Mutating a minibinder against Sphingomonas immunity protein 8

The target is immunity protein 8 of a polymorphic toxin system from Sphingomonas, possibly just one domain of it.

Target sequence: MQAELRSLFSSDVDDLRSHAPGEAFCVTLRALIGPSGLPGEESFDFEVCSPDWLAAEVERDVLVSGRFHLFMARFDYEAVERYVAKRVAQATGTDWAEVAAKLARWSRWEFED

Starting binder: VDAMLAYALSIAEVLERKIFRRYARGRISEELMEELLRELYSIVYDFYRRLRRGDPSVSREELFREFKERLRRIVRRLRA

The two are predicted to dock like this:
């Protein structure tokens, strides 16, 4: 069984390709991913954030989990899309639970164990 | 085995394990665990029967969307 990326978007940003936020950013992304050759998909959510955003977040909260975050100095949607496509291509297994568990290493699966 | 059914069961098995784990860790009561498991099994049986019966008023994709929405309600109760 192989994962297939159906859609990658943000509810907060209309055009991710042209998005050019300032030095401190955190963009929430949703990947819709389902098994290749079957209808249906599930949400796998993550955040793309700058180091400057993280510094402010840690100052406020003292301790912040890095799980489900990708970090980059400047927002570059195409680099994010390449990362997601690579992780989706590597997500194989005998059933969907195994495939989804591999995806859940870097994103929050809506049914996560 | 129907591929859509296998896909649905794979998700349900993950959620079943999560319910048991939450109980084992003391996060939910035995009563709540039993209620959620009963609901989960009811959701799975309802999906199986409707998928096999082939109700012309509801597509297979709509049945699966409904199935996942019912599972999402269980997930929300586990977070509360």
């Amino acid at each position: 069984m192989q994962a297939e990326l159906r859609s990658l978007f943000s509810s907060d940003v209309d055009d991710l390709r042209s998005h050019a936020p300032g030095e401190a950013f955190c963009v929430t992304l949703r990947a819709l991913i389902g098994p290749s050759g079957l209808p249906g998909e599930e949400s796998f959510d993550f955040e793309v954030c700058s180091p400057d955003w993280l510094a402010a977040e840690v100052e406020r909260d003292v301790l912040v989990s890095g799980r489900f975050h990708l970090f980059m100095a400047r927002f570059d949607y195409e680099a994010v899309e390449r990362y997601v496509a690579k992780r989706v291509a590597q997500a194989t297994g005998t059933d969907w639970a195994e495939v989804a568990a591999k995806l859940a290493r870097w994103s929050r699966w809506e049914f996560e164990d | 085995v129907d591929a859509m059914l296998a896909y649905a069961l794979s998700i349900a098995e993950v959620l079943e394990r999560k319910i048991f784990r939450r109980y084992a860790r003391g996060r939910i009561s035995e009563e709540l665990m039993e209620e959620l498991l009963r609901e989960l099994y009811s959701i799975v049986y309802d999906f199986y029967r409707r998928l096999r019966r082939g109700d012309p008023s509801v597509s297979r994709e709509e049945l699966f969307r409904e199935f996942k929405e019912r599972l999402r309600r269980i997930v929300r109760r586990l977070r509360a």

All structures and binding changes here are computational predictions, not lab measurements.

The first candidate is Y7H/R72Y. In the starting binder, Tyr7 on helix 1 lies against the target's Pro35, Leu38, Glu42 and Trp96 and hydrogen bonds to Glu42. Arg72 on helix 3 forms a salt bridge with the target's Glu110 and touches Phe111. The pair is predicted to strongly disfavor binding, so the starting design remains the current lead. No reliable bound structure emerges. The smaller histidine may fill the tyrosine's place poorly, but the mutations can't be separated here.

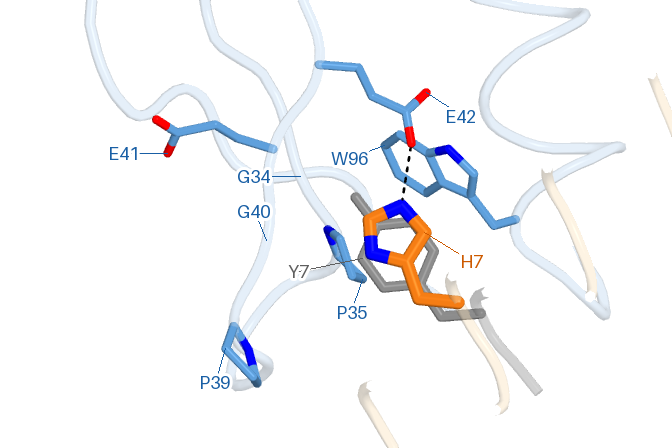
Y7H near the target's Pro35, Glu42 and Trp96, with old side chains gray, new ones orange and target residues blue in the close-ups. These views use one predicted model apiece and draw its polar contacts as dashes; the description keeps to bonds found in a majority of the models.

Next is R17M/K68L. The binder's Arg17, on helix 1, pairs with the target's Asp113. Lys68, on helix 3, hydrogen bonds to the backbone of the target's Glu41, forms a salt bridge with Glu42 and touches Phe111. In this variant, the binder's predicted hold is weaker. Met17 finds no lasting partner, and Leu68 keeps only Phe111. Removing positive charges that face an acidic surface is a plausible cost, even though other binder arginines pick up contacts.

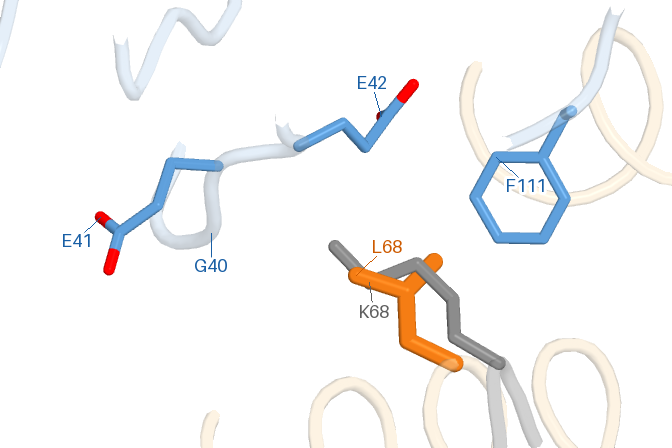
K68L beside the target's Glu41, Glu42 and Phe111.

R21D/R79L replaces the binder's Arg21, which forms a salt bridge with the target's Asp113, and Arg79, which sits near the target's like-charged Arg108. Predicted binding goes down. Asp21 makes no stable contact, Leu79 only grazes Asp113, and the binder's Arg17 loses its salt bridge too. Putting an acid near Asp113 may outweigh any relief from removing the arginine repulsion.

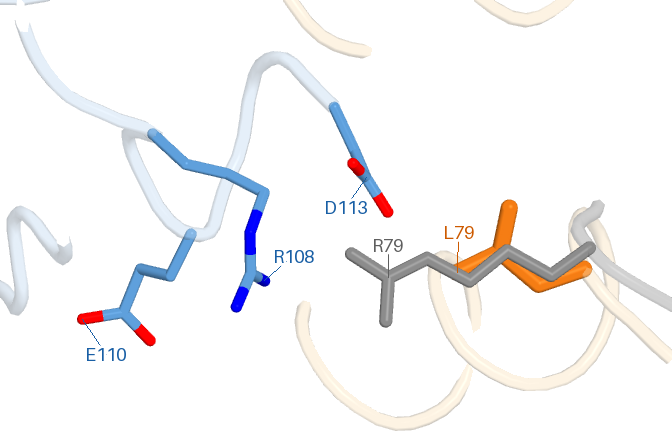
R79L with the target's Arg108, Glu110 and Asp113.

E61N/R72Y changes two helix 3 residues: Glu61, which rests against the target's Pro39, and Arg72, the partner of the target's Glu110 and Phe111. With these, the binder appears in the model to bind less tightly. Asn61 keeps Pro39 and adds a hydrogen bond to the target's Gly40 backbone, while Tyr72 touches both old partners and hydrogen bonds to Glu110. However, the salt bridges from binder positions 17, 68 and 72 are gone, and neutral hydrogen bonds may not make up for them.

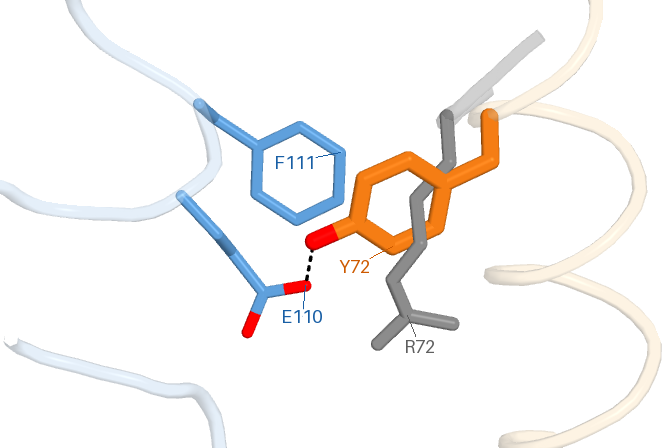
R72Y next to the target's Glu110 and Phe111.

E61D/K68R preserves both charges, at the binder residues facing the target's Pro39 and its Glu41, Glu42 and Phe111, respectively. When it is modeled, the complex is greatly destabilized. Asp61 still meets Pro39, but Arg68 only brushes the target's Gly40, Glu41 and Phe111, with no hydrogen bond or salt bridge. Keeping the charges apparently doesn't guarantee the geometry, though either mutation could be responsible.

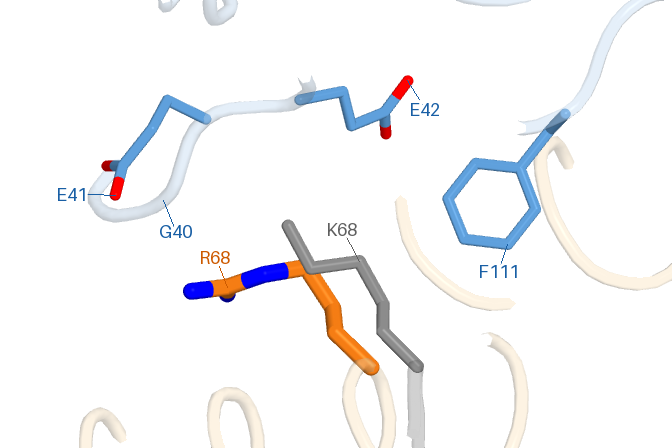
K68R alongside the target's Gly40, Glu41, Glu42 and Phe111.

I11H/L71I alters the binder's Ile11, nestled on helix 1 against the target's Glu42, Trp96 and Phe111, and Leu71, which meets Phe111 from helix 3. These mutations are predicted to heavily disfavor binding, and the binder cannot be placed with confidence. A polar imidazole may suit this aromatic patch badly, and isoleucine's different branching could also disturb the fit.

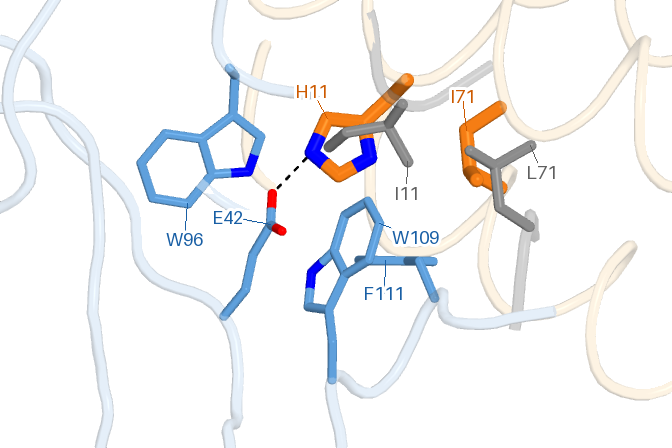
I11H and L71I among the target's Glu42, Trp96, Trp109 and Phe111.

M4L/K68Y swaps the binder's Met4, which touches the target's Pro39 from early in helix 1, and Lys68, with its polar links to the target's Glu41 and Glu42. The computed hold on the target is much weaker, and the model yields no trustworthy arrangement. An uncharged, bulky ring seems a poor substitute for lysine here, although Leu4 may contribute.

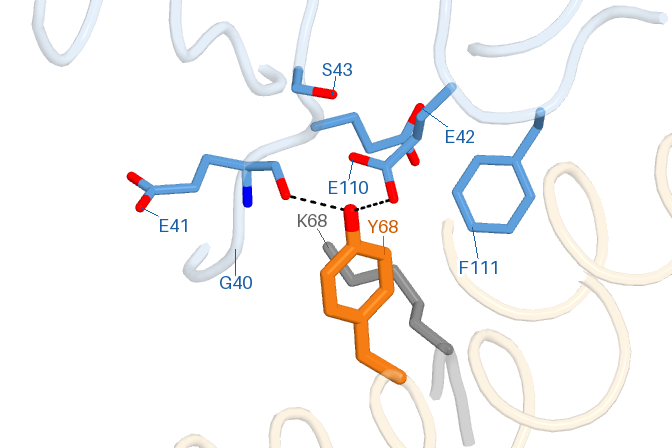
K68Y near the target's Glu41, Glu42, Glu110 and Phe111.

Y7F removes just the hydroxyl from the binder tyrosine that touches the target's Pro35, Leu38 and Trp96 and hydrogen bonds to Glu42. Predicted binding drops sharply. Phe7 retains Pro35 and Trp96 but loses Leu38 and Glu42, and the binder's Ile11 and Lys68 also stop nestling against Glu42. Because this is a lone mutation, it is good evidence that the hydroxyl matters, probably by holding Glu42 where its neighbors can meet it.

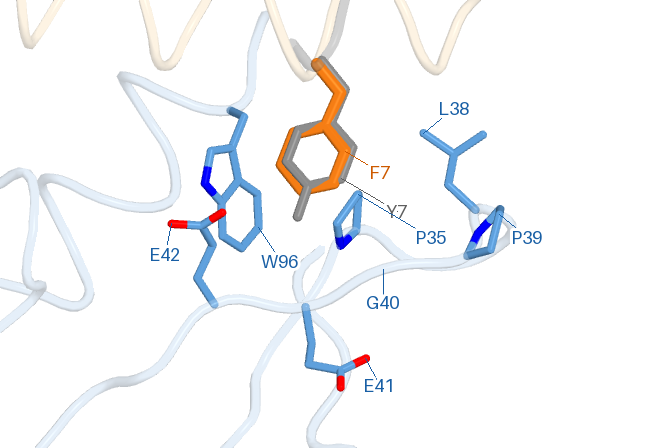
Y7F with the target's Pro35, Leu38, Glu42 and Trp96.

V14A trims a helix 1 residue that touches the target's Trp109 and Asp113. The binder is predicted to bind less tightly. Ala14 reaches only Trp109, and other contacts along the helix slip, including binder Ile11 with target Trp96 and binder Ser10 with the target's Ala97 backbone. Valine's bulk probably helps seat the helix.

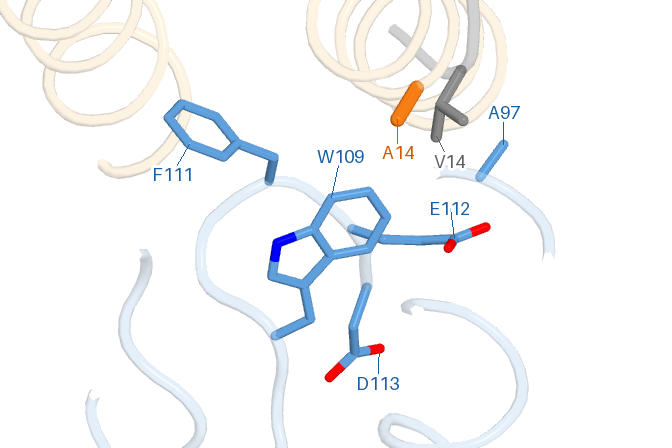
V14A beside the target's Ala97, Trp109 and Asp113.

I11L rearranges the branching of the binder side chain that meets the target's Glu42, Trp96 and Phe111. The modeled complex is essentially unaffected, and the current lead stays. Leu11 keeps the same partners, suggesting that a similarly sized aliphatic residue can do the job. The binder's Arg17 loses its salt bridge while Arg79 gains a backbone hydrogen bond, with no net effect evident.

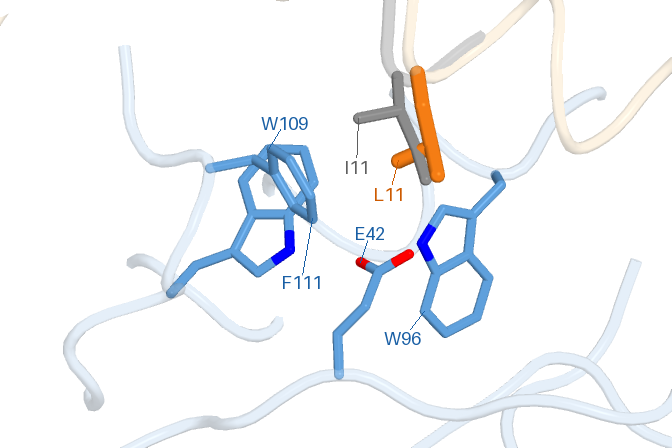
I11L against the target's Glu42, Trp96, Trp109 and Phe111.

R17Y/K68L again replaces the binder's Arg17, paired with the target's Asp113, and Lys68, bonded to the target's Glu41 and Glu42. The combination is predicted to disfavor binding. Tyr17 has no consistent partner, and Leu68 again touches only Phe111. Since Arg17's salt bridge disappeared harmlessly with I11L, the lost polar contacts at position 68 are the likelier cause.

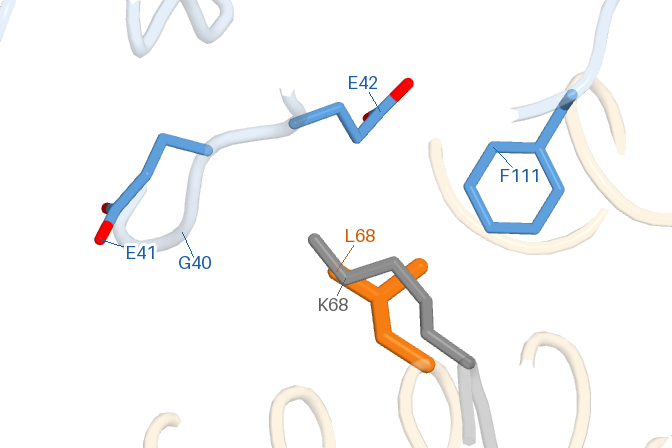
K68L with the target's Gly40, Glu41, Glu42 and Phe111.

S10Y/I11M changes the binder's Ser10, which hydrogen bonds to the target's Ala97 backbone, and the adjacent Ile11, which lies against the target's Glu42, Trp96 and Phe111. Here the predicted hold is far weaker, with no dependable complex to inspect. Tyrosine may be too large where serine approaches the target's backbone so closely, but methionine's share is unknown.

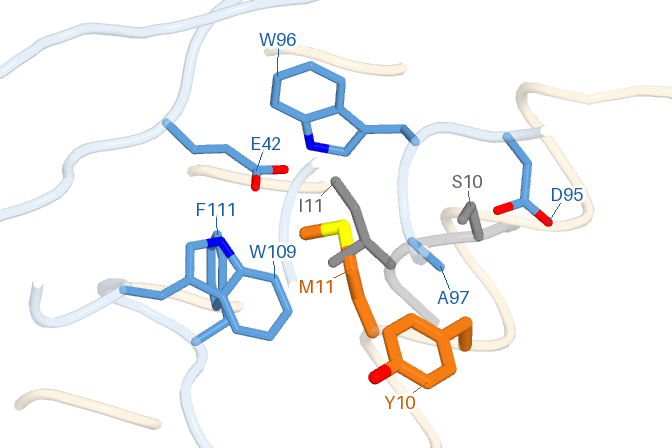
S10Y and I11M near the target's Glu42, Trp96, Ala97 and Phe111.

K18Y replaces a helix 1 lysine that hydrogen bonds to the backbone of the target's Glu112. Predicted binding stays put, so the mutation isn't kept. Tyr18 lies along the target's Phe111, Glu112 and Asp113, and the binder's Arg79 gains backbone hydrogen bonds, while Arg17 and Arg21 lose their salt bridges to Asp113. The gains and losses may roughly cancel.

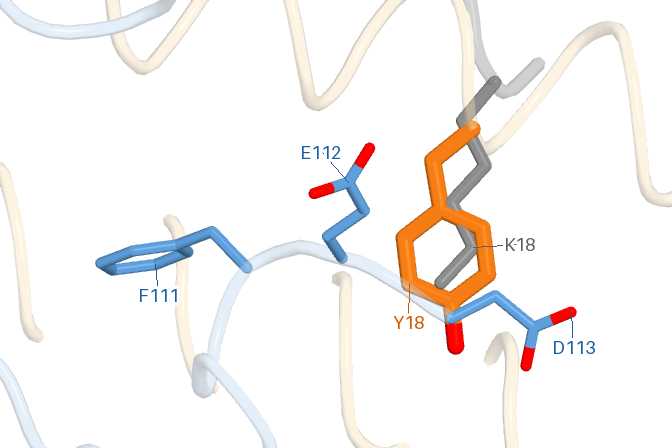
K18Y along the target's Phe111, Glu112 and Asp113.

I11V shortens the binder's contact with the target's Glu42, Trp96 and Phe111 by a single carbon. In the model, the binder appears to bind less tightly. Val11 reaches only Phe111. Together with the tolerated leucine, this suggests the position needs enough aliphatic length to span the patch.

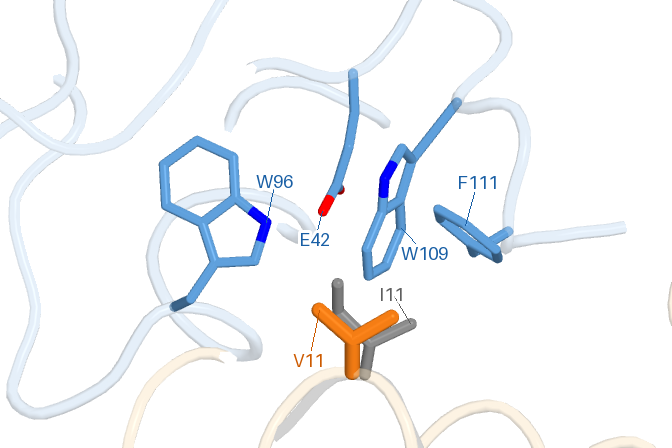
I11V among the target's Glu42, Trp96, Trp109 and Phe111.

R72P/R79N replaces the binder's Arg72, which engages the target's Glu110 and Phe111, and Arg79, near the target's Arg108. When this is modeled, the complex is severely destabilized. The binder adopts a different pose, and neither new residue holds a contact. Proline lacks the backbone NH needed within a helix, so it may distort helix 3 as well as remove a salt bridge, though it isn't tested alone.

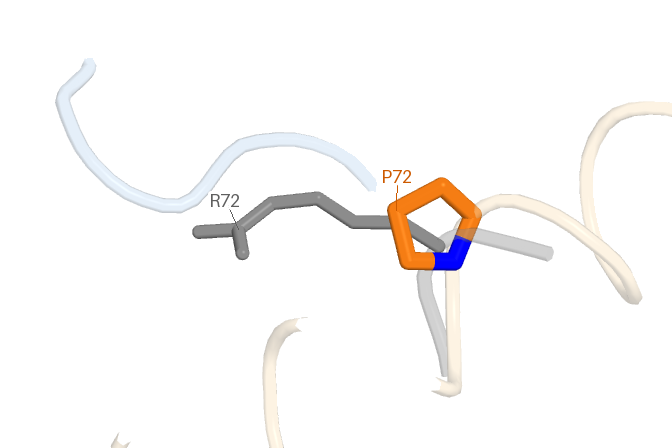
R72P, with the earlier binder overlaid on this candidate's pose and no target residue near enough to draw.

R60Q changes a helix 3 residue that has no persistent contact with the target. It is predicted to favor binding, and this candidate becomes the current lead. Gln60 only skims the target's Pro39. Elsewhere, the binder's Ser10 now touches the target's Trp96 and hydrogen bonds to its backbone, and Ile11 trades Glu42 for Trp109, while Glu61 leaves Pro39. The effect may be an indirect reseating, as Gln60's own contact doesn't explain it.

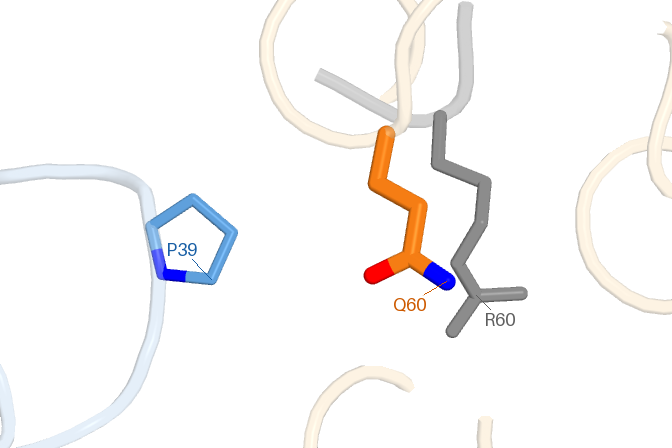
R60Q near the target's Pro39.

Y7I/K68Y, made on the R60Q lead, replaces the binder's Tyr7 and Lys68, both of which make polar contacts with the target's Glu42. The binder's computed hold is much weaker, and no credible binding mode appears. Losing the tyrosine's ring and hydroxyl along with the lysine's charge plausibly leaves Glu42 unsupported, consistent with Y7F.

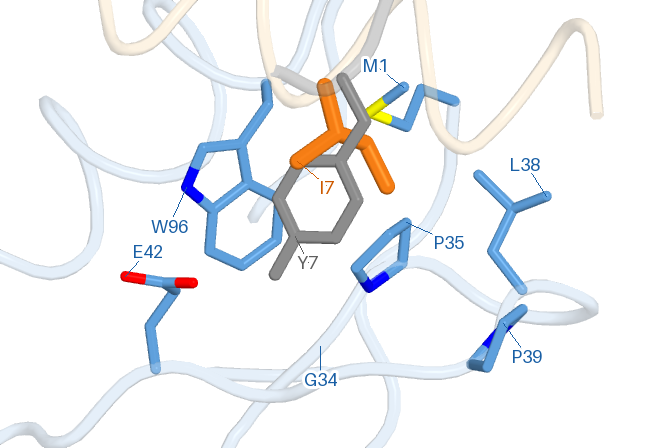
Y7I, overlaid on the earlier design's pose, with the target's Pro35, Leu38, Glu42 and Trp96.

A3P/K68R, also on the R60Q lead, changes the binder's Ala3, which touches the target's Leu38, and Lys68, which engages the target's Glu41, Glu42 and Phe111. Predicted binding goes up, and both mutations are kept. Pro3 retains Leu38 and sits in the first helical turn, where proline is usually tolerated. Arg68 keeps the Glu41 backbone hydrogen bond, touches Glu42 and Phe111, and forms its salt bridge with Glu110 instead of Glu42. The same arginine made only glancing contacts in E61D/K68R, so its fit seems to depend on context, and neither mutation can take sole credit.

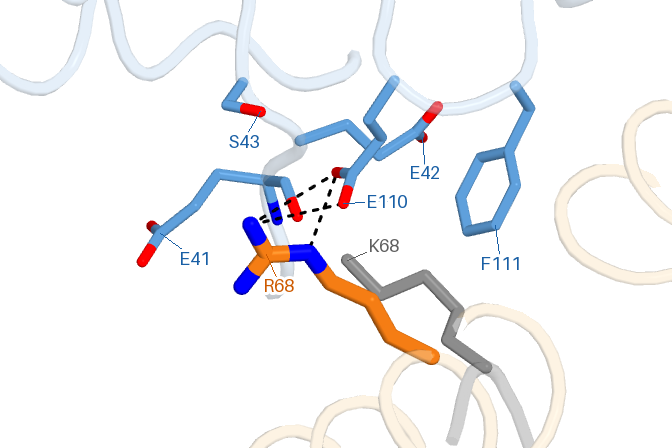
K68R with the target's Glu41, Glu42, Glu110 and Phe111.

The best design overall is therefore A3P/R60Q/K68R, with a confidently modeled interface and far better predicted binding than the start.

Final binder: VDPMLAYALSIAEVLERKIFRRYARGRISEELMEELLRELYSIVYDFYRRLRRGDPSVSQEELFREFRERLRRIVRRLRA

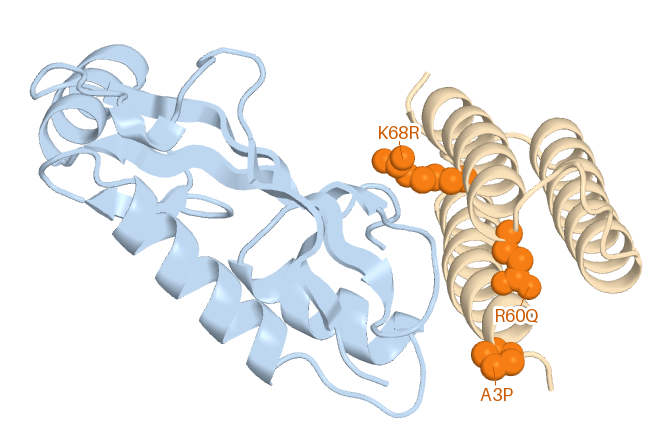
The final complex, with the target pale blue, the binder pale orange and the side chains that differ from the start as orange spheres.

For this target, the predictions favor a helix 1 that covers the target's Pro35, Leu38, Trp96, Trp109 and Phe111. The binder needs tyrosine at 7, with its hydroxyl on the target's Glu42, isoleucine or leucine at 11, and valine rather than alanine at 14. A small Ser10 reaches the target's Trp96 and Ala97 backbone, while Pro3 and Met4 cover its Leu38 and Pro39.

On helix 3, the predictions favor long, positive side chains at binder positions 68 and 72, facing the target's Glu41, Glu42 and Glu110, and the best design keeps Leu71 and Val75 against its Phe111. That evidence is less direct, since it comes from paired mutations. Glutamine is preferred to arginine at binder position 60. The salt bridges to the target's Asp113 look more negotiable, and binder position 18 accepts lysine or tyrosine.

The clearest things to avoid in the binder are losing the Tyr7 hydroxyl and shrinking positions 11 or 14. Paired mutations also argue against uncharged residues at 68, histidine at 11, a bulky ring at 10, an acid at 21 and proline inside helix 3.